The starting design was a nanobody (VHH) modelled against a DUF952 domain-containing protein from Streptomyces, with all three of its binding loops (CDRs) on the target. The structures and binding effects described here all came from computation rather than experiment.

Target sequence: MPEPTPTPDPSLTPTPDPTTPILHLTERVLWDEARARGVYEMSTRGRTLQEEGFVHCSTAAQLPATAATFYADLDDLVVLVIDPALLGVPVRYEAARPGGEEFPHVYGPIPVAAVVEARAWPQA

Starting nanobody: QLQLVESGGGLVQAGGSMRLSCAASRNTFPLLMGWHRQAPGKQRELVAKIISGSTNYADSVKGRFTISRDNTKNTVYLQMNSLKVEDTAVYYCAALIYDDLAIYWGQGTQVTVSS

The predicted pose of the binder on its target:
Amino acid sequence: MPEPTPTPDPSLTPTPDPTTPILHLTERVLWDEARARGVYEMSTRGRTLQEEGFVHCSTAAQLPATAATFYADLDDLVVLVIDPALLGVPVRYEAARPGGEEFPHVYGPIPVAAVVEARAWPQA
Amino acid sequence: QLQLVESGGGLVQAGGSMRLSCAASRNTFPLLMGWHRQAPGKQRELVAKIISGSTNYADSVKGRFTISRDNTKNTVYLQMNSLKVEDTAVYYCAALIYDDLAIYWGQGTQVTVSS
């Protein structure tokens, strides 16, 4: 069985190193509100964690195309750099279609303490 | 799997109005939805798109067409007013999901504007 083992890792793509940061592009105002509350509970473009069931996230390689496609009309964006070891909720890499590109999904609230950096997007 | 179902096309006289609808399957929420059209012998072109209330239109339809979206029905609409013969085309619903940057297309609906 040289292909994927029946481990928790997905058989279609390699599971990223759990220490590899995952990224979340969001509006600065939403991040400011989350910092005040201690927890981030949005998902994307006005949809909440509760509405989506998870927070949509990206790898570093995925972020530019996601930003260009879905955020080109907005200013004042931030990228949240998230340490998955600090989350306390599951992270799953999932595709919208079979064989499609997998994106990290965070299945629960993101503690502000799990955000190790917030960068302006695009970087100055 | 995202499915898009268009309705509302047909024949209309120049100067008339028509509304197109496109429902997305309920188990997926496309973040960006829109309409493209393809006239005979021409390339498919963007007509209108909407994301989180923000809209964008082709110059040829500005002021005549209005895109809107009902998120509770996962449905996007195109209100077409002051129709011209050059608006005759197959109109395709299009959607993009945050996790999938390839465009999902509907089957298309014919709009024919007669003089």

Residues are numbered sequentially along each chain, not by an antibody scheme. In CDR3, binder Y98 lay among target T44, H56, T66, F70 and Y71, binder D99 hydrogen-bonded to target H56 and H105, and binder D100 formed a salt bridge with target R97. Binder L31, L32, I51, L96 and L101 gathered around F70 on a target helix, while binder F29 and S52 met the target loop carrying R45 and R47.

## Variant 1: I51→V

The CDR2 change I51→V scored below the starting design, which remained the incumbent, or best design so far. Binder I51 had rested against target R45 and F70. Valine is one carbon shorter and may have filled that space less well, but the variant could not be placed reliably.

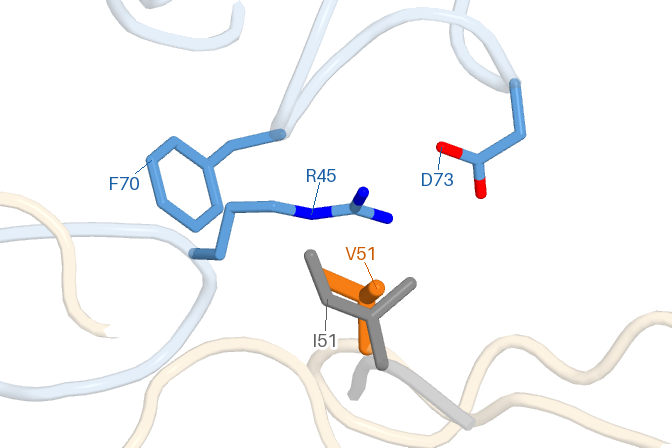
I51→V beside target R45, F70 and D73, with the old side chain gray, the new one orange and target residues blue. The close-ups each come from a single predicted structure, whose polar contacts are dashed; the text counts only contacts that most of the models share.

## Variant 2: D100→P/L101→N

Together, D100→P/L101→N were predicted to destabilize the complex severely. Binder D100 had paired with target R97, and binder L101 had covered target A65, T69 and F70. No dependable model emerged, so the lost charge, the stiffer backbone and the polar replacement for leucine all remained possible causes.

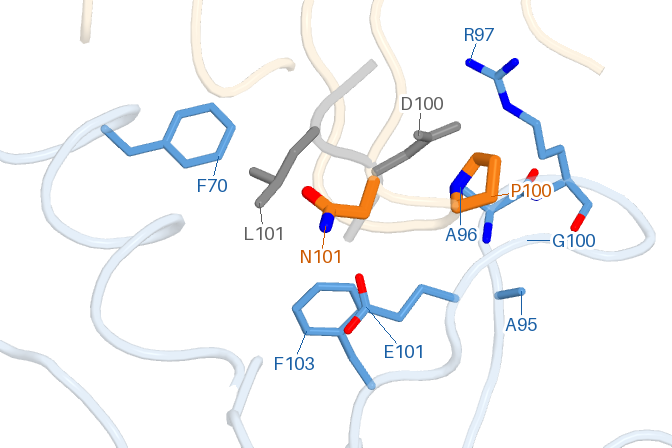
D100→P/L101→N laid onto the earlier pose, near target F70, A96 and R97.

## Variant 3: D100→Q

The single change D100→Q scored far below the incumbent. Glutamine can form hydrogen bonds but cannot reproduce a salt bridge with target R97. The binding geometry was uncertain, though the result suggested that polarity alone was insufficient here.

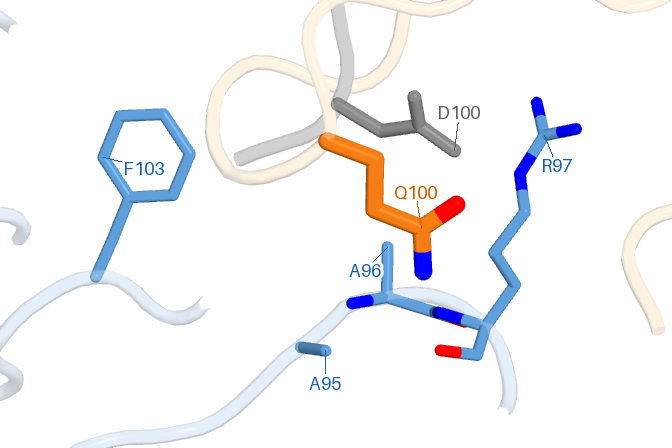
D100→Q with target A96, R97 and F103.

## Variant 4: D100→S/L101→N

A large destabilization was predicted for D100→S/L101→N. Serine removed the charge facing target R97, while asparagine put an amide where leucine had met the target helix. The variant had no reliable placement, and the two effects could not be separated.

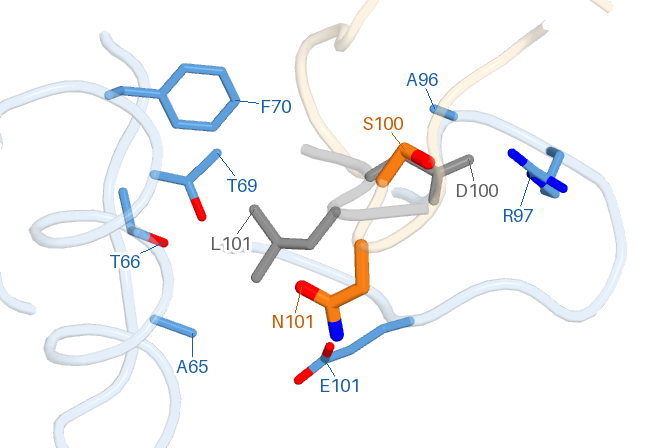
D100→S/L101→N superimposed on the earlier pose, with target T69, F70 and R97.

## Variant 5: L96→S

In CDR3, L96→S was predicted to stabilize the complex greatly, and this variant became the incumbent. Serine touched target F70, as leucine had. Elsewhere, binder S52 lost its hydrogen bond to the backbone of target R45, and binder Y104 stopped packing against target R97. These contacts did not explain the gain, although a smaller residue may have eased crowding around target F70.

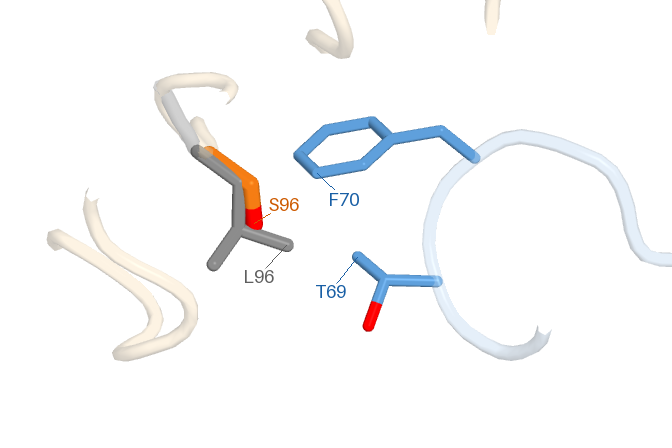
L96→S beside target T69 and F70.

## Variant 6: Y98→F

With S96 carried forward, Y98→F scored far below the new incumbent. The ring still met target T44, H56, T66 and F70 but no longer reached Y71. Since phenylalanine lacks only the hydroxyl, that group probably helped fit this partly polar pocket.

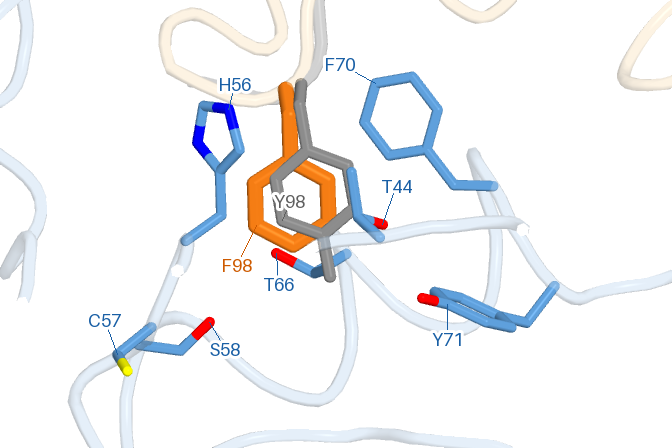
Y98→F among target T44, H56, T66, F70 and Y71.

## Variant 7: N56→S/D100→V

The pair N56→S/D100→V was predicted to destabilize the complex strongly. Binder N56, in CDR2, had made no consistent target contact, whereas binder D100 had held target R97. The lost salt bridge was the likelier cause, but there was no trustworthy structure to check.

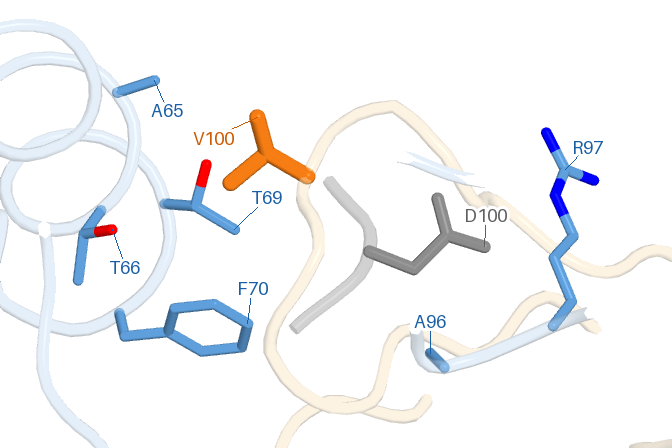
D100→V with target A96, R97 and nearby helix residues including F70.

## Variant 8: D100→V

On its own, D100→V also scored far below the incumbent and left the binding mode unresolved. The change at binder position 56 was therefore unnecessary for a large loss. Valine offers nothing to the charge of target R97, consistent with a need for an acidic partner.

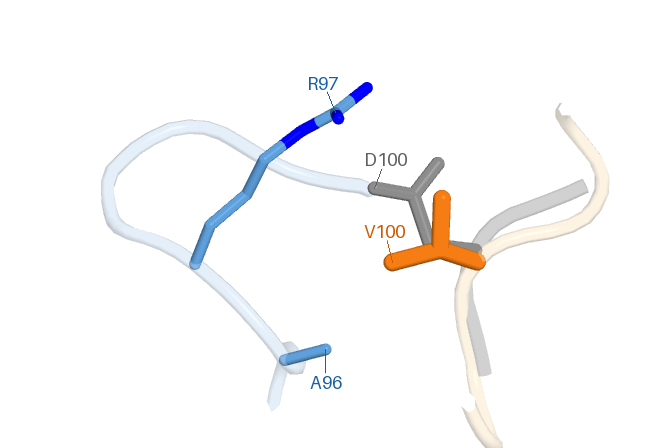
D100→V next to target A96 and R97.

## Variant 9: S52→R

In CDR2, S52→R was predicted to be strongly destabilizing. The serine had sat against target R45, in a loop that also carries R47. A long, positive side chain might have been crowded or repelled there, although the model was too uncertain to show either.

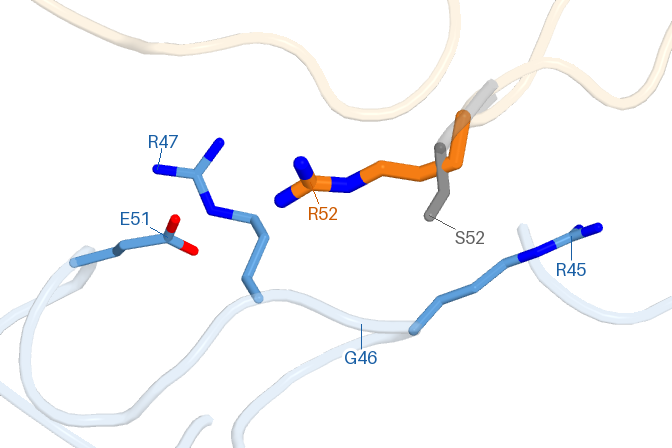
S52→R near target R45, G46, R47 and E51.

## Variant 10: S52→D/L101→P

The combination S52→D/L101→P scored above the incumbent and replaced it. Binder D52 kept the contact with target R45, and its negative charge may have suited that basic loop, though no salt bridge appeared. Binder P101 gave up leucine's contacts with target A65, T66, T69 and F70, while binder D100 lost its packing against target R97 but kept the salt bridge. Proline may have favored a useful CDR3 shape, but neither change was tested alone.

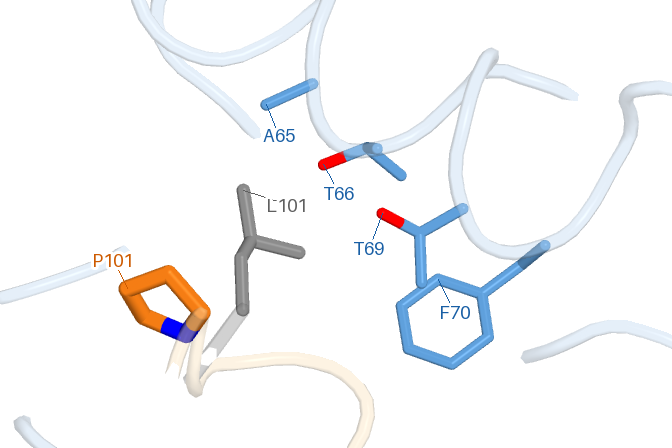
L101→P beside target A65, T66, T69 and F70.

## Variant 11: S54→D

Added to the incumbent carrying D52, S96 and P101, S54→D scored about level and was not kept. Binder S54 had by then been hydrogen-bonding to target R45. Aspartate made this a salt bridge but also lay close to target D73, so attraction and repulsion may have cancelled.

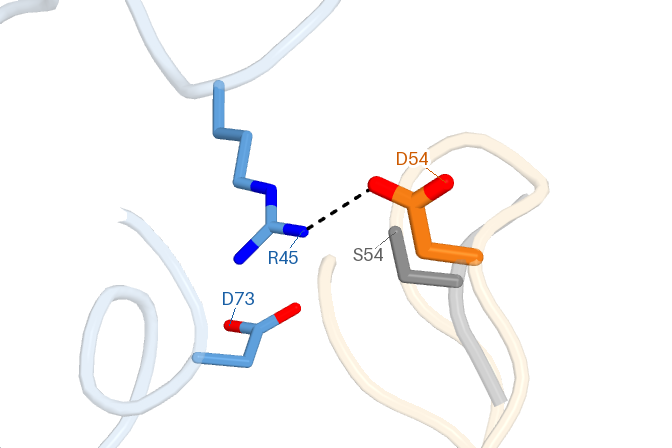
S54→D with target R45 and D73.

## Variant 12: F29→A/L32→T

The CDR1 changes F29→A/L32→T were predicted to destabilize the complex greatly. Binder position 29 traded ring packing against target R47 for a backbone hydrogen bond, and binder T32 only grazed target F70, which leucine had contacted. Binder P30 and L31 gained contacts with target R47, but binder Y98 lost the hydrogen bond it made to target Y71 in the incumbent. The new contacts apparently could not compensate for the smaller side chains.

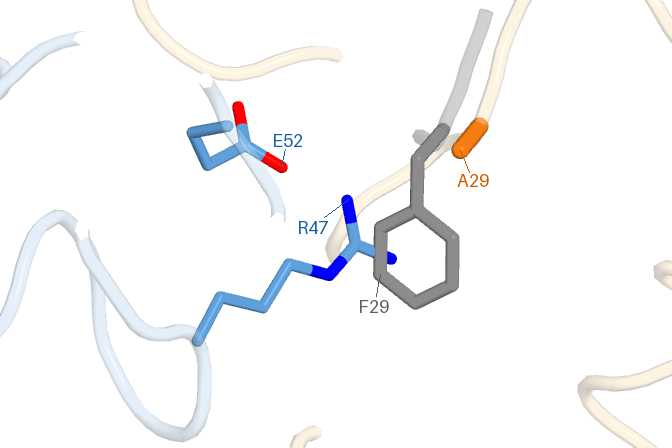
F29→A near target R47 and E52.

## Variant 13: D52→Y/Y104→D

With D52→Y/Y104→D, the design scored far below the incumbent. Binder Y52 spread across target R45, G46 and R47, and binder D104 formed a salt bridge with target R97, which tyrosine had only brushed. Against these gains stood the lost charge beside target R45 and the broken hydrogen bond between binder Y98 and target Y71. The contacts did not clearly account for so large a drop.

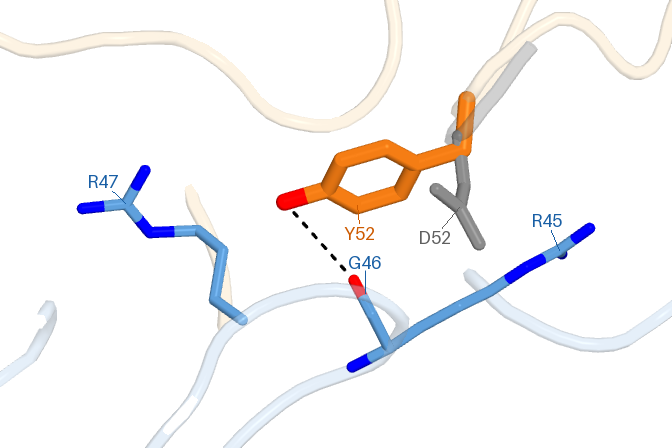
D52→Y along target R45, G46 and R47.

## Variant 14: F29→Y

Predicted stability was essentially unchanged by F29→Y, and the incumbent stayed. Both rings lay against target R47, suggesting that the aromatic face supplied the interaction and the hydroxyl added little.

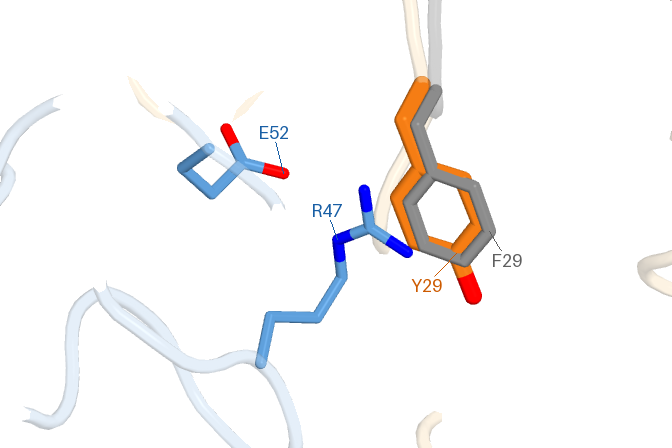
F29→Y beside target R47 and E52.

## Variant 15: Y98→H/D100→W

The CDR3 pair Y98→H/D100→W scored far below the incumbent. The nanobody shifted, and binder H98 touched target A96 instead of occupying the tyrosine's pocket. Binder W100 lay against target A96 and G100, with no salt bridge to R97. Either loss could have been costly, and new CDR1 backbone hydrogen bonds to target R47 did not offset them.

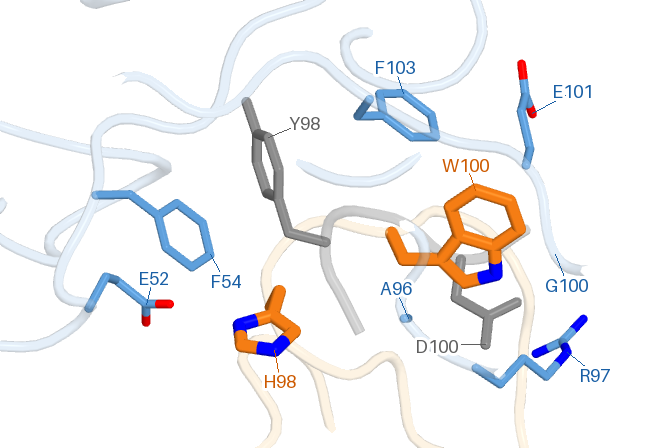
Y98→H/D100→W near target A96, R97, G100 and F103.

## Variant 16: S54→W/Y104→Q

Strong destabilization was predicted for S54→W/Y104→Q. Binder W54 leaned on target D73 in place of serine's hydrogen bond to target R45, while binder Q104, like the tyrosine, scarcely reached target R97. Binder D52 also lost its contact with target R45, and binder Y98 its hydrogen bond to target Y71. The bulky indole may have unsettled the interface, though its effect was not isolated.

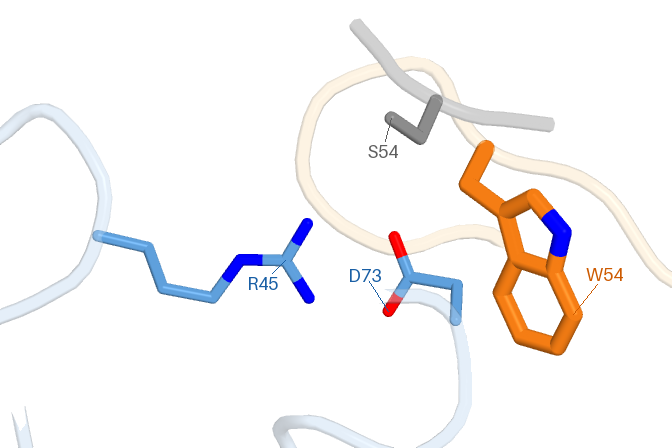
S54→W with target R45 and D73.

## The resulting design

The best design overall carried S52→D/L96→S/L101→P from variants 5 and 10. It scored far above the start, and its interface was modelled with confidence.

Final nanobody: QLQLVESGGGLVQAGGSMRLSCAASRNTFPLLMGWHRQAPGKQRELVAKIIDGSTNYADSVKGRFTISRDNTKNTVYLQMNSLKVEDTAVYYCAASIYDDPAIYWGQGTQVTVSS

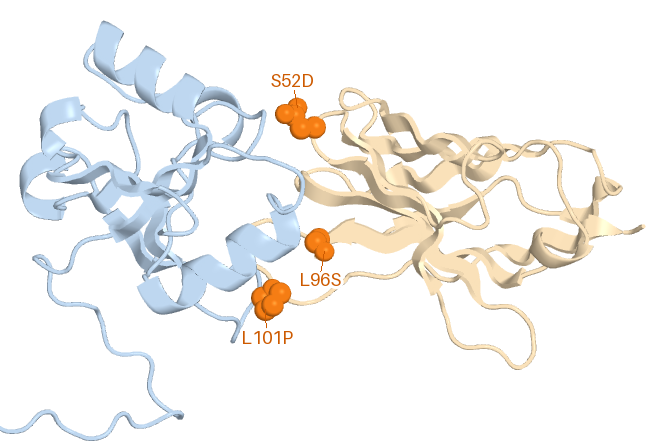
The final complex, with the target pale blue, the binder pale orange and side chains differing from the start as orange spheres.

The predictions favored a CDR3 with tyrosine at 98, its hydroxyl reaching target Y71, and aspartate at 100 opposite target R97. Every variant that replaced either scored far lower. Binder D99 bonded to target H56 and H105 but was never varied. Serine was preferred to leucine at binder position 96, and proline at 101 was favored in combination with aspartate at 52.

Outside CDR3, the favored binder placed an aromatic ring at 29 against target R47, kept hydrophobic L31, L32 and I51 around target F70, and offered small polar or acidic side chains at 52 and 54 to target R45. The predictions argued against shortening binder I51 or placing arginine at 52 and, from paired changes only, against trimming the CDR1 side chains or adding bulky aromatics at 52 and 54.